Client: The target is the DUF7882 domain-containing protein from Leifsonia xyli, possibly shown here as a single domain, and the binder is a nanobody. The surface it covers is made of helices and a nearby loop, mixing greasy patches with many positive charges.

The target sequence is: MGTLQIGSTARIELDDMELEQLRVAMGVKLRCREMFAVSWTEQTQRGASEQSVLVGPGQPLLFSFDSCERPKTDRARVGELLGAASTLSGMRIETSPKPVRRSTRTDVGAAR

The starting nanobody is: EVQLVESGGGLVQTGDSLRLSCAASGSISSMDMLAWFRQAPGKQRELVARVYGDYPAIYADFAKVRFTISRDTAKQTVYLQMSSLRPEDTAVYYCAVSGRLRRYWGQGTQVTVSS

Folding the sequences together gives this model.
């Protein structure tokens, strides 16, 4: 699992392969001085929550890869991300599945 | 400094095809965004198609099936192939290039589609 951090407002866990595609696509948009939305669904204690943030030039972005292996660029996926950036939802992040927890306090469990 | 010159517009009939060309002078990075926009009388300028470098092109909904953007990087030329033209495609078509510094626009070429 890698991590995308957008400024101080969002930290998103996703697989390293998708993280690399986002890095390339976001770099293309920011090089052209374009702003774009980024969205994803986050699992919370109260269920799924839709998240969205506006990204623009000058905003710090941190791409933290989990594996030592360098992910390949999937040009078709980068193209999809670039196309999506012109929509209301912007770039849609495909997060890695996580074990689901339904606890508002301590949790003893494996994934749900 | 980049200058853009569009050509290939004209008067055609419904169902016809046209190919627009946009010749660029000056330096264009291979990573710049290349695009076609159009503006019909009384309407705001709208995107037709764009492409970033060698990534797949991105089309407005009305253009996805009928229009194709392409480029010749060596000749610094951008094309818009338009097929199955309709009267609602009547507009001035503009070429645009966006990069690190600014967006550059051509003066436009008129496309008129008669019924």
């Amino acid at each position: 699992m890698g991590t995308l951090q957008i400024g101080s407002t969002a930290r998103i866990e996703l697989d390293d392969m998708e993280l690399e595609q986002l890095r390339v696509a976001m770099g293309v948009k920011l090089r052209c001085r374009e702003m774009f939305a980024v969205s994803w669904t986050e699992q919370t204690q109260r269920g799924a929550s839709e998240q969205s943030v506006l990204v623009g030039p000058g905003q710090p972005l941190l791409f933290s890869f989990d594996s030592c292996e360098r992910p390949k660029t999937d040009r078709a996926r980068v193209g999809e991300l670039l196309g999506a950036a012109s929509t209301l939802s912007g770039m849609r992040i495909e997060t890695s599945p996580k074990p689901v927890r339904r606890s508002t306090r301590t949790d003893v469990g494996a994934a749900r | 400094e980049v200058q853009l010159v569009e050509s290939g517009g004209g008067l055609v009939q419904t169902g016809d095809s046209l190919r627009l060309s946009c010749a660029a002078s000056g330096s264009i990075s291979s990573m710049d965004m290349l695009a076609w926009f159009r503006q019909a009388p009384g309407k705001q300028r709208e995107l037709v198609a764009r492409v970033y470098g060698d990534y797949p092109a991105i089309y407005a909904d009305f253009a996805k099936v009928r229009f194709t953007i392409s480029r010749d990087t060596a000749k610094q030329t951008v094309y818009l192939q338009m097929s199955s033209l309709r009267p609602e495609d009547t507009a001035v078509y503009y070429c645009a290039v966006s990069g690190r510094l600014r967006r550059y626009w051509g003066q436009g070429t008129q496309v008129t589609v008669s019924s």

Which residues meet at that surface?

Consultant: On the target, V24, V28, L30, V78 and L82 offer greasy helix surface, K29, R31, R33 and R75 bring positive charge, and E34 is a lone acid among them. On the binder, D32 in CDR1 forms a salt bridge with target R31, beside S29 and M31, which also touch R31. In CDR2, R50 pairs with target E34 but sits near the like-charged K29. Y52 packs against V28, K29, C32, E34 and L82 and hydrogen-bonds to K29 and E34. Y55 covers R75, V78 and L82, and I58 rests on L82 and G83. In CDR3, R100 lies against R31 despite the like charge, and its backbone hydrogen-bonds to R33. All of this, structures and outcomes alike, is computed; nothing here has been measured in a laboratory.

Client: Trial 1 makes one replacement in the starting design, Y55I in CDR2. Y55 covers target R75, V78 and L82. What happens?

Consultant: The variant is a far poorer predicted binder, so the starting design stays the running best. The model finds no placement it can trust, so the new contacts can't be read. A likely reason is that isoleucine is smaller and lacks the aromatic ring that tyrosine lays over this patch.

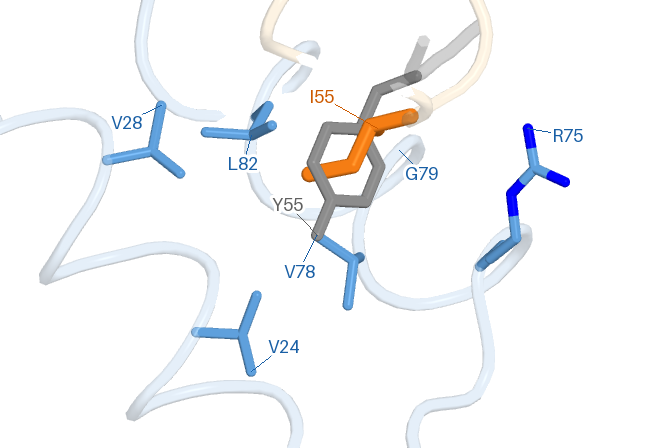
Close-up of Y55I, with the old side chain in gray, the new one in orange and target residues V24, V28, R75, V78, G79 and L82 in blue. Throughout, dashed lines are the polar contacts of just the one model drawn; the text counts only contacts that most of the models share.

Client: Trial 2 returns to the starting design and changes the neighbouring CDR2 residue, P56Q. What does the proline do there?

Consultant: It only grazes target R75 and G79. The predicted effect of the replacement is neutral, and the running best is unchanged. Q56 makes similarly light contact with A76, G79 and E80. Neither side chain seems to have a firm hold on the target, which probably explains the indifference.

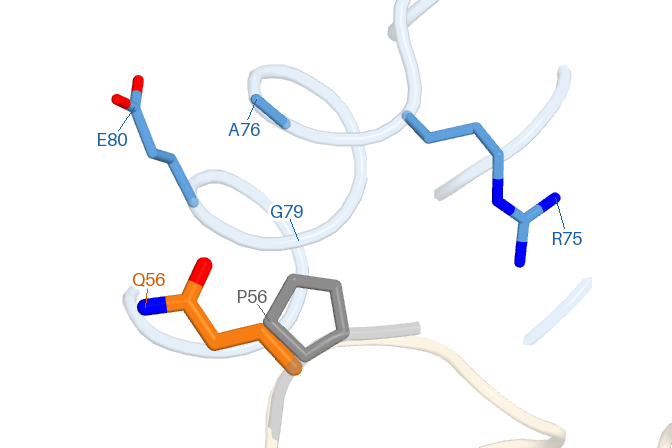
Close-up of P56Q beside target residues R75, A76, G79 and E80.

Client: Trial 3, again on the starting design, is G53L in CDR2. Glycine has no side chain, and G53 has no lasting contact with the target. Does leucine matter?

Consultant: The modelled interface improves, and G53L is carried forward in the new running best. L53 lightly touches target V28 and R31, and R50 gains a hydrogen bond to S86. In exchange, S29 loses its hydrogen bond to R31, and M31 and R100 lose their packing there. Added greasy surface near V28 may help, but the contacts, gains set against losses, don't fully explain the result.

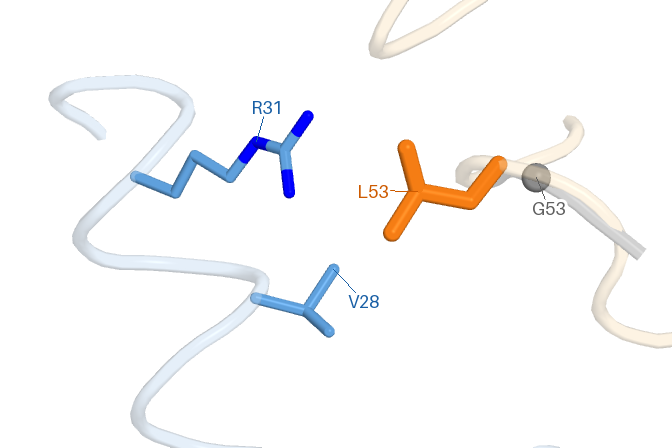
Close-up of G53L beside target residues V28 and R31.

Client: Trial 4 adds L101V, in CDR3, to that design. L101 just brushes target R33. How does the smaller valine fare?

Consultant: It is a better predicted binder, so the running best now carries G53L and L101V. The backbone at V101 hydrogen-bonds to target R33. Because that bond comes from the backbone, the gain may reflect a small shift of the loop more than any virtue of valine's side chain.

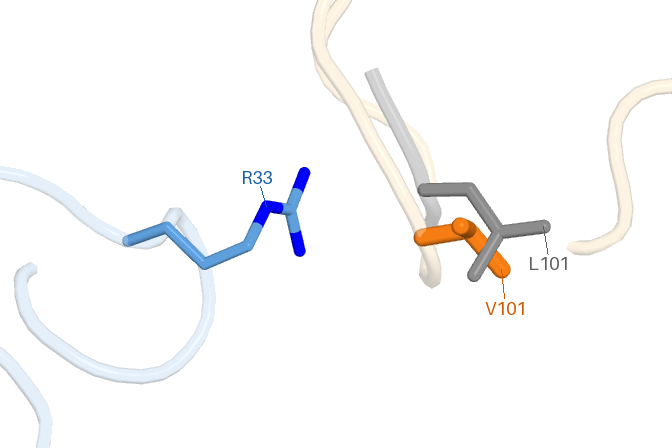
Close-up of L101V beside target residue R33.

Client: Trial 5 makes two replacements in CDR2 at once, Y52I and I58L. Y52 packs on V28, K29, C32, E34 and L82 and hydrogen-bonds to K29 and E34, while I58 packs on L82 and G83. What does the pair do?

Consultant: The pair is predicted to bind far worse, and the running best stands. No reliable pose emerges, so the new contacts are unknown. Isoleucine can't replace tyrosine's polar group or its ring, which is a plausible cause, but this trial alone can't divide the blame between the two positions.

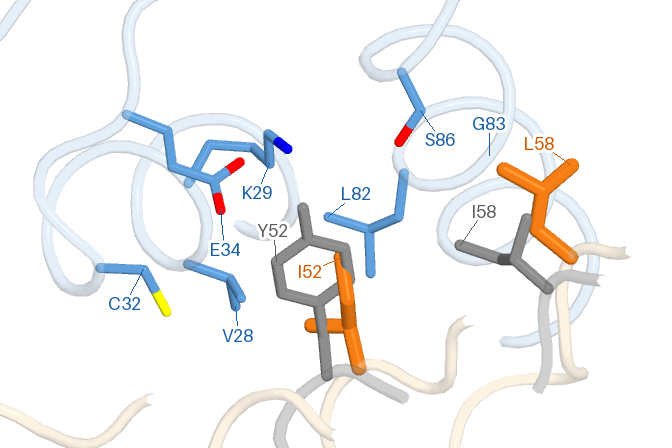
Close-up of Y52I and I58L beside target residues V28, K29, C32, E34, L82, G83 and S86.

Client: Trial 6 keeps I58L but pairs it with Y55Q, on the same running best. Y55 still covers R75, V78 and L82, and I58 still rests on L82 and G83. Can a polar, non-aromatic side chain serve at 55?

Consultant: The predicted effect is strongly negative, and the pair is dropped. Once more the model commits to no pose. Glutamine lacks the aromatic surface that tyrosine offers V78 and L82, which probably hurts, though the share due to I58L stays open.

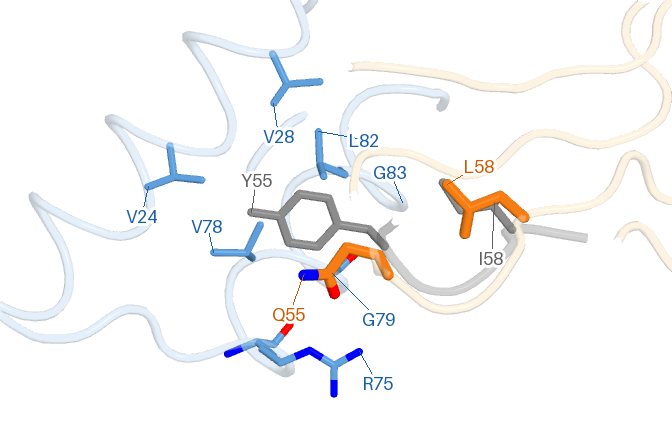
Close-up of Y55Q and I58L beside target residues V24, V28, R75, V78, G79, L82 and G83.

Client: Trial 7 combines R50I in CDR2 with V101W in CDR3. R50 hydrogen-bonds to target S86 while sitting near K29, a like charge, and V101 offers its backbone bond to R33. Is removing the charge at 50 a relief?

Consultant: Not in this combination: the modelled interface deteriorates badly, and the running best is kept. There is no dependable pose to inspect. Isoleucine can't hydrogen-bond through its side chain as arginine does, and tryptophan is far bulkier than valine. Either change could be responsible.

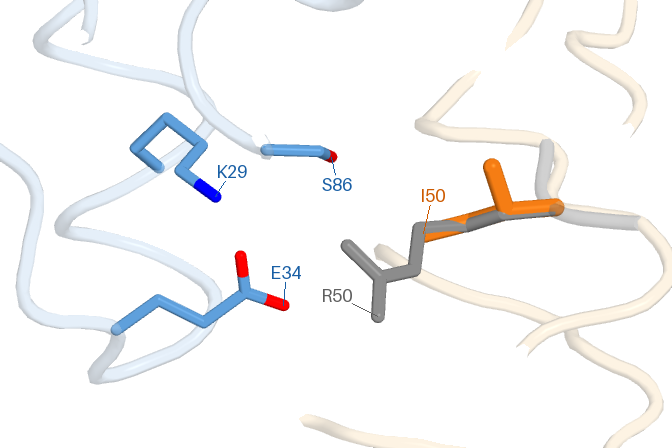
Close-up of R50I, laid onto the earlier design's pose, beside target residues K29, E34 and S86.

Client: Trial 8 is R102E in CDR3. R102 hydrogen-bonds to target R33 through its backbone. Would an acid suit the positive R33 better?

Consultant: It is a poorer predicted binder, so R102 stays. E102 merely brushes R33, and the backbone bond is gone. Opposite charge looks attractive on paper, but no salt bridge forms in the model, and the lost bond is the likelier influence.

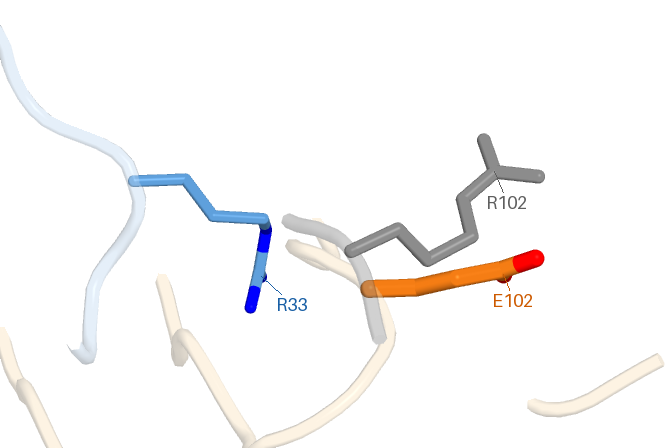
Close-up of R102E beside target residue R33.

Client: Trial 9 moves one residue along CDR3, with R103Y. R103 forms a salt bridge with target E34. Can tyrosine stand in for it?

Consultant: The variant is predicted to bind worse, and R103 remains in the running best. Y103 touches R33 only lightly. Tyrosine is neutral, so it can't renew the charge pairing with E34, which probably accounts for the loss.

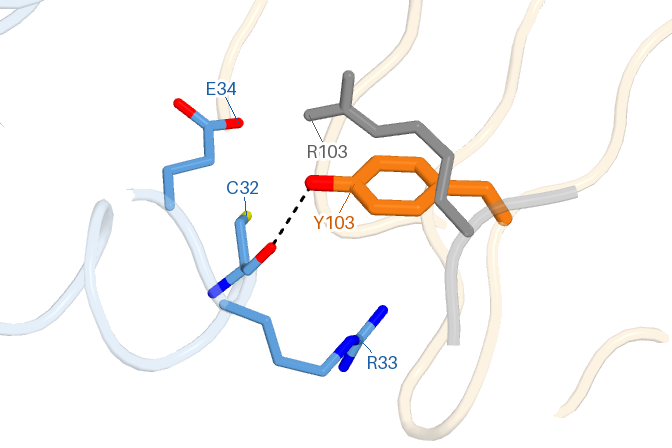
Close-up of R103Y beside target residues C32, R33 and E34.

Client: Trial 10 is D54S in CDR2. D54 has a salt bridge with target R75 as well as a backbone hydrogen bond to it. What if the charge goes?

Consultant: The prediction barely moves, and the running best is unchanged. S54 keeps the backbone bond and adds a side-chain hydrogen bond to R75. Those polar contacts may be enough to make up for the missing charge.

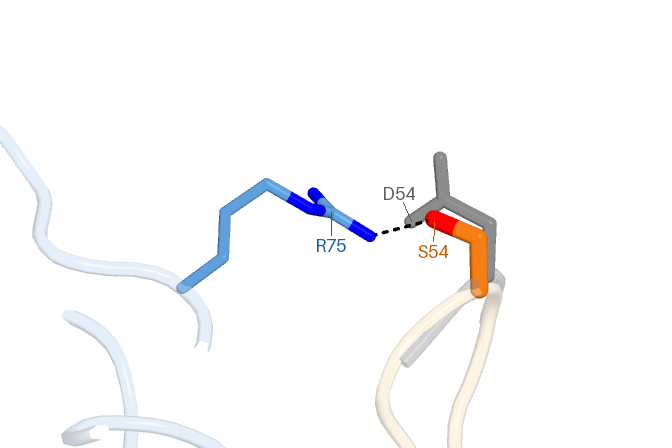
Close-up of D54S beside target residue R75.

Client: Trial 11 is S30T in CDR1. S30 makes no steady contact with the target. Does the slightly larger threonine find one?

Consultant: It doesn't, and the predicted effect is neutral, leaving the running best in place. Both residues are small and polar, and neither engages the target, so there is little for the replacement to alter.

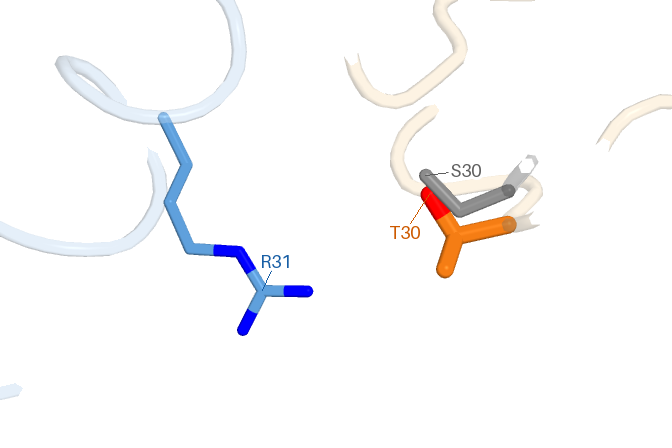
Close-up of S30T beside target residue R31.

Client: Trial 12 makes two CDR3 replacements, G99R and V101L, the second restoring the original leucine. Both G99 and V101 hydrogen-bond to target R33 through their backbones. What becomes of that?

Consultant: The pair is a better predicted binder and becomes the running best, which now holds G53L, G99R and the original L101. Both backbone bonds disappear, yet L101 packs on R31 and R33, and R50 forms a salt bridge with E34. R99 itself has no steady contact. Those new contacts plausibly outweigh the lost bonds, but nothing here separates the two replacements.

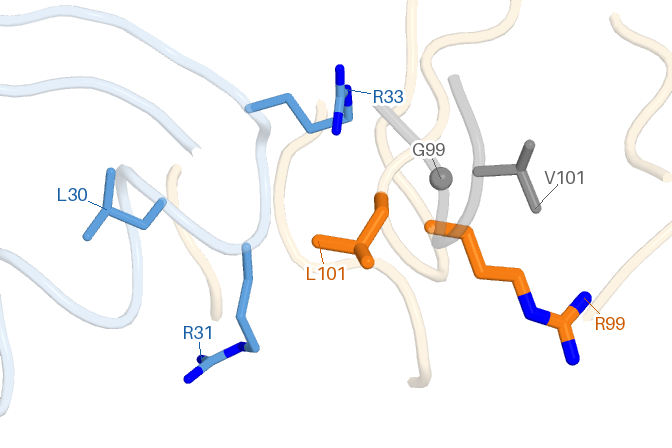
Close-up of V101L and G99R beside target residues L30, R31 and R33.

Client: Trial 13 repeats R102E on this new design, where R102 has no steady contact with the target. Does the changed setting matter?

Consultant: Here the variant scarcely differs in prediction from the running best, which stays as it is. E102 has no steady contact either. With no backbone bond to R33 at stake this time, even a reversal of charge appears to cost little.

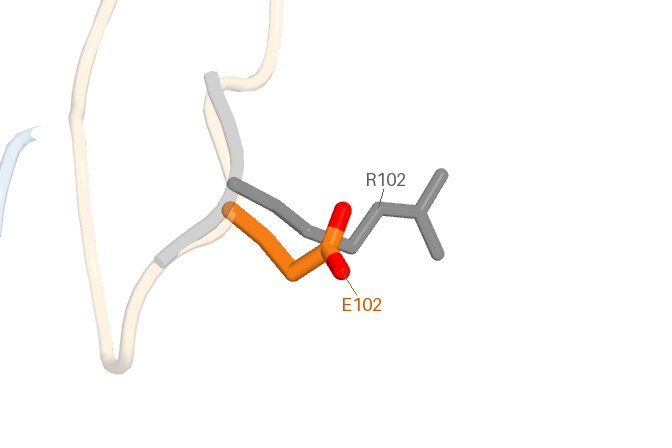
Close-up of R102E, with no target residue near enough to be drawn.

Client: Trial 14 tests Y52L alone. Y52 still packs on V28, K29, C32, E34 and L82 and hydrogen-bonds to K29 and E34. Is greasy bulk sufficient?

Consultant: The modelled interface deteriorates severely, so Y52 is retained. The model offers no trustworthy pose. Leucine is hydrophobic but has neither a ring nor a polar group, so it can't reproduce tyrosine's mix of packing and hydrogen bonding.

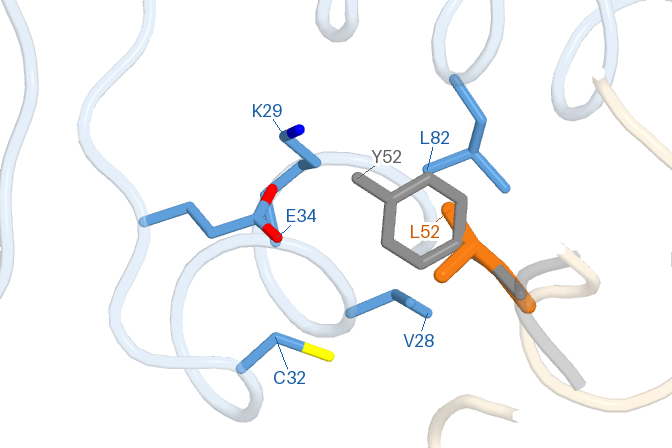
Close-up of Y52L beside target residues V28, K29, C32, E34 and L82.

Client: Trial 15 puts an acid at that position, Y52E, in place of the tyrosine's packing and its bonds to K29 and E34. Could it exploit K29?

Consultant: It does form a salt bridge with K29, yet it is a far poorer predicted binder and is not kept. E52 still packs on V28, K29 and L82, but contact with C32 is lost and its charge sits close to the like-charged E34. That repulsion, along with the missing aromatic surface, likely outweighs the new pairing.

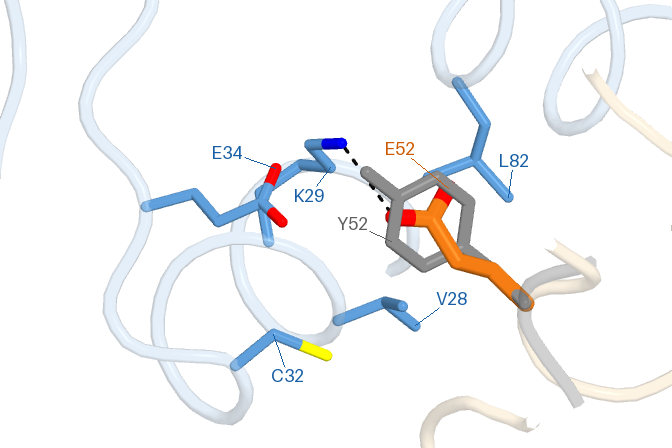
Close-up of Y52E beside target residues V28, K29, C32, E34 and L82.

Client: Trial 16 joins Y52I to S98D in CDR3. Y52 has the contacts already described, and S98 packs on target C32. What follows?

Consultant: The predicted effect is heavily negative, and the running best holds. No confident contacts can be reported for either new residue. Losing the tyrosine's ring and polar group is a reasonable suspect, while the part played by the new charge at 98 can't be isolated.

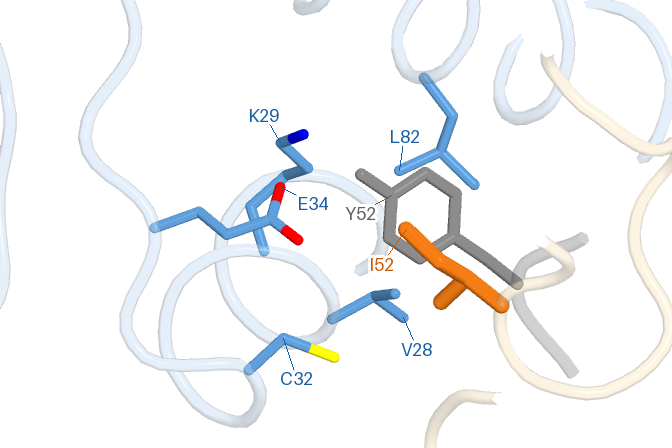
Close-up of Y52I beside target residues V28, K29, C32, E34 and L82.

Client: Trial 17 turns to CDR1 with D32G. D32 packs on target R31 and forms a salt bridge with it. How much rests on that acid?

Consultant: A great deal, by this prediction: the variant is expected to bind far worse, and D32 stays. G32 only skims C32. Glycine has no side chain to pair with the positive R31, which fits the large drop.

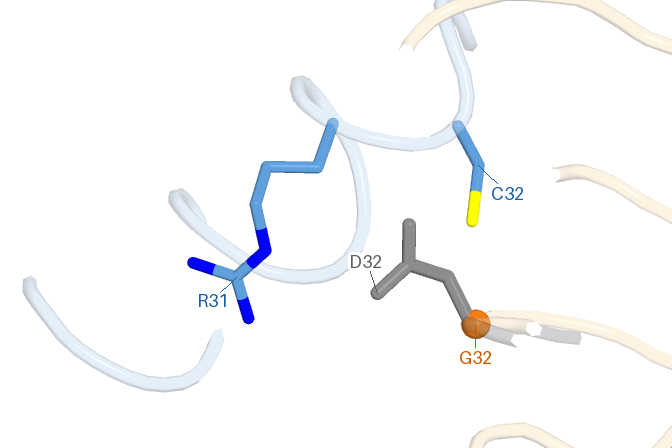
Close-up of D32G beside target residues R31 and C32.

Client: Trial 18 is Y52M, a long, flexible, greasy side chain in place of the tyrosine that packs on V28, K29, C32, E34 and L82 and bonds to K29 and E34. Does flexibility help?

Consultant: Methionine proves a much worse predicted partner, and the running best is untouched. The pose is again too uncertain to read. Methionine lacks both the aromatic ring and the hydroxyl, the same shortfall as the other greasy replacements here.

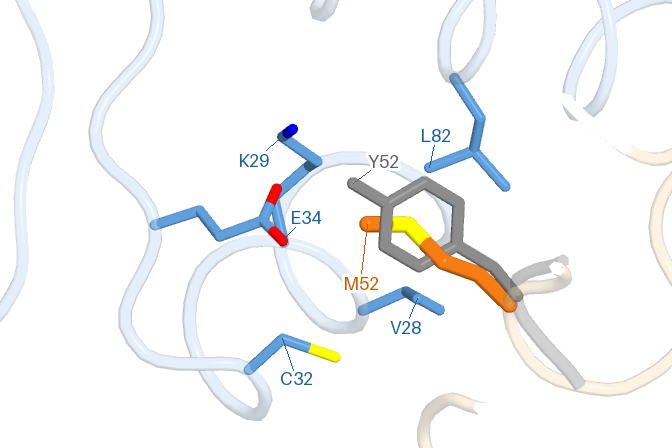
Close-up of Y52M beside target residues V28, K29, C32, E34 and L82.

Client: Trial 19 pairs Y55F in CDR2 with L101D in CDR3. Y55 packs on R75, V78 and L82, and L101 packs on R31 and R33. What is the verdict?

Consultant: The pair is predicted to bind worse, though not drastically, and the running best stays. F55 keeps the tyrosine's contacts and also reaches V24, while D101 packs on R33 but no longer on R31. The lost packing at 101 may contribute, but the two effects can't be separated.

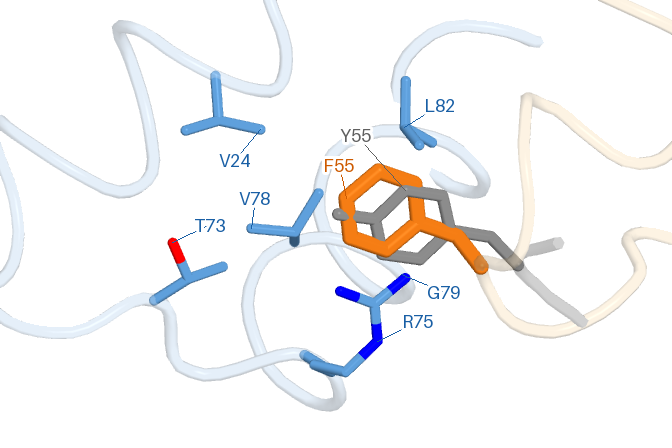
Close-up of Y55F beside target residues V24, T73, R75, V78, G79 and L82.

Client: Which design stands at the end, and how does it differ from the start?

Consultant: The best is the design from trial 12, a far better predicted binder than the starting one. It differs only by G53L and G99R, since position 101 is leucine again.

The final nanobody is: EVQLVESGGGLVQTGDSLRLSCAASGSISSMDMLAWFRQAPGKQRELVARVYLDYPAIYADFAKVRFTISRDTAKQTVYLQMSSLRPEDTAVYYCAVSRRLRRYWGQGTQVTVSS

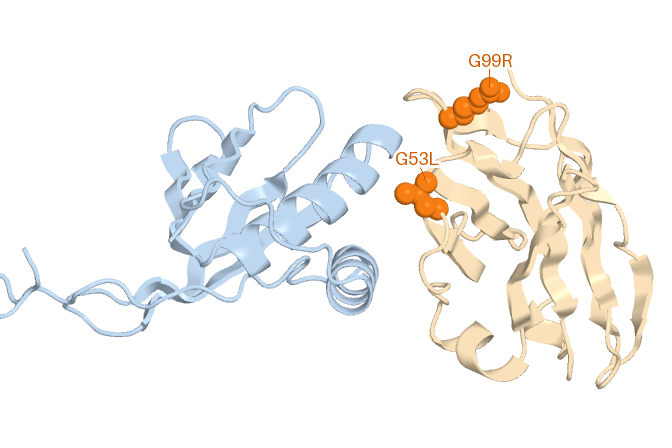
The whole final complex, with the target in pale blue, the binder in pale orange and the side chains that differ from the start as orange spheres.

Client: So what does this target want from a binder?

Consultant: The predictions favor a tyrosine at 52 above all. It packs across V28, C32 and L82 while hydrogen-bonding to K29 and E34, and every replacement tried, greasy or acidic, fares far worse, alone or in a pair. An aromatic residue also looks important at 55, over R75, V78 and L82: isoleucine alone is very costly, while phenylalanine keeps the packing but was tried only alongside L101D.

Charge should match its partner. An acid at 32 suits R31, and a positive residue at 103 suits E34. Arginine at 50 also pairs with E34, though its only test came with a second change. Avoid placing an acid at 52, close to E34.

Leucine at 53 is favored, and leucine at 101 packs well on R31 and R33 in the final design, where its benefit can't be separated from that of G99R. The parts played by I58 and S98 remain unresolved, since each was changed only in company. Positions 30, 54 and 56 tolerate the replacements tried, provided 54 can still hydrogen-bond to R75. Position 102 depends on its setting: the same acid hurts when the backbone there is bonded to R33 and hardly matters when it isn't.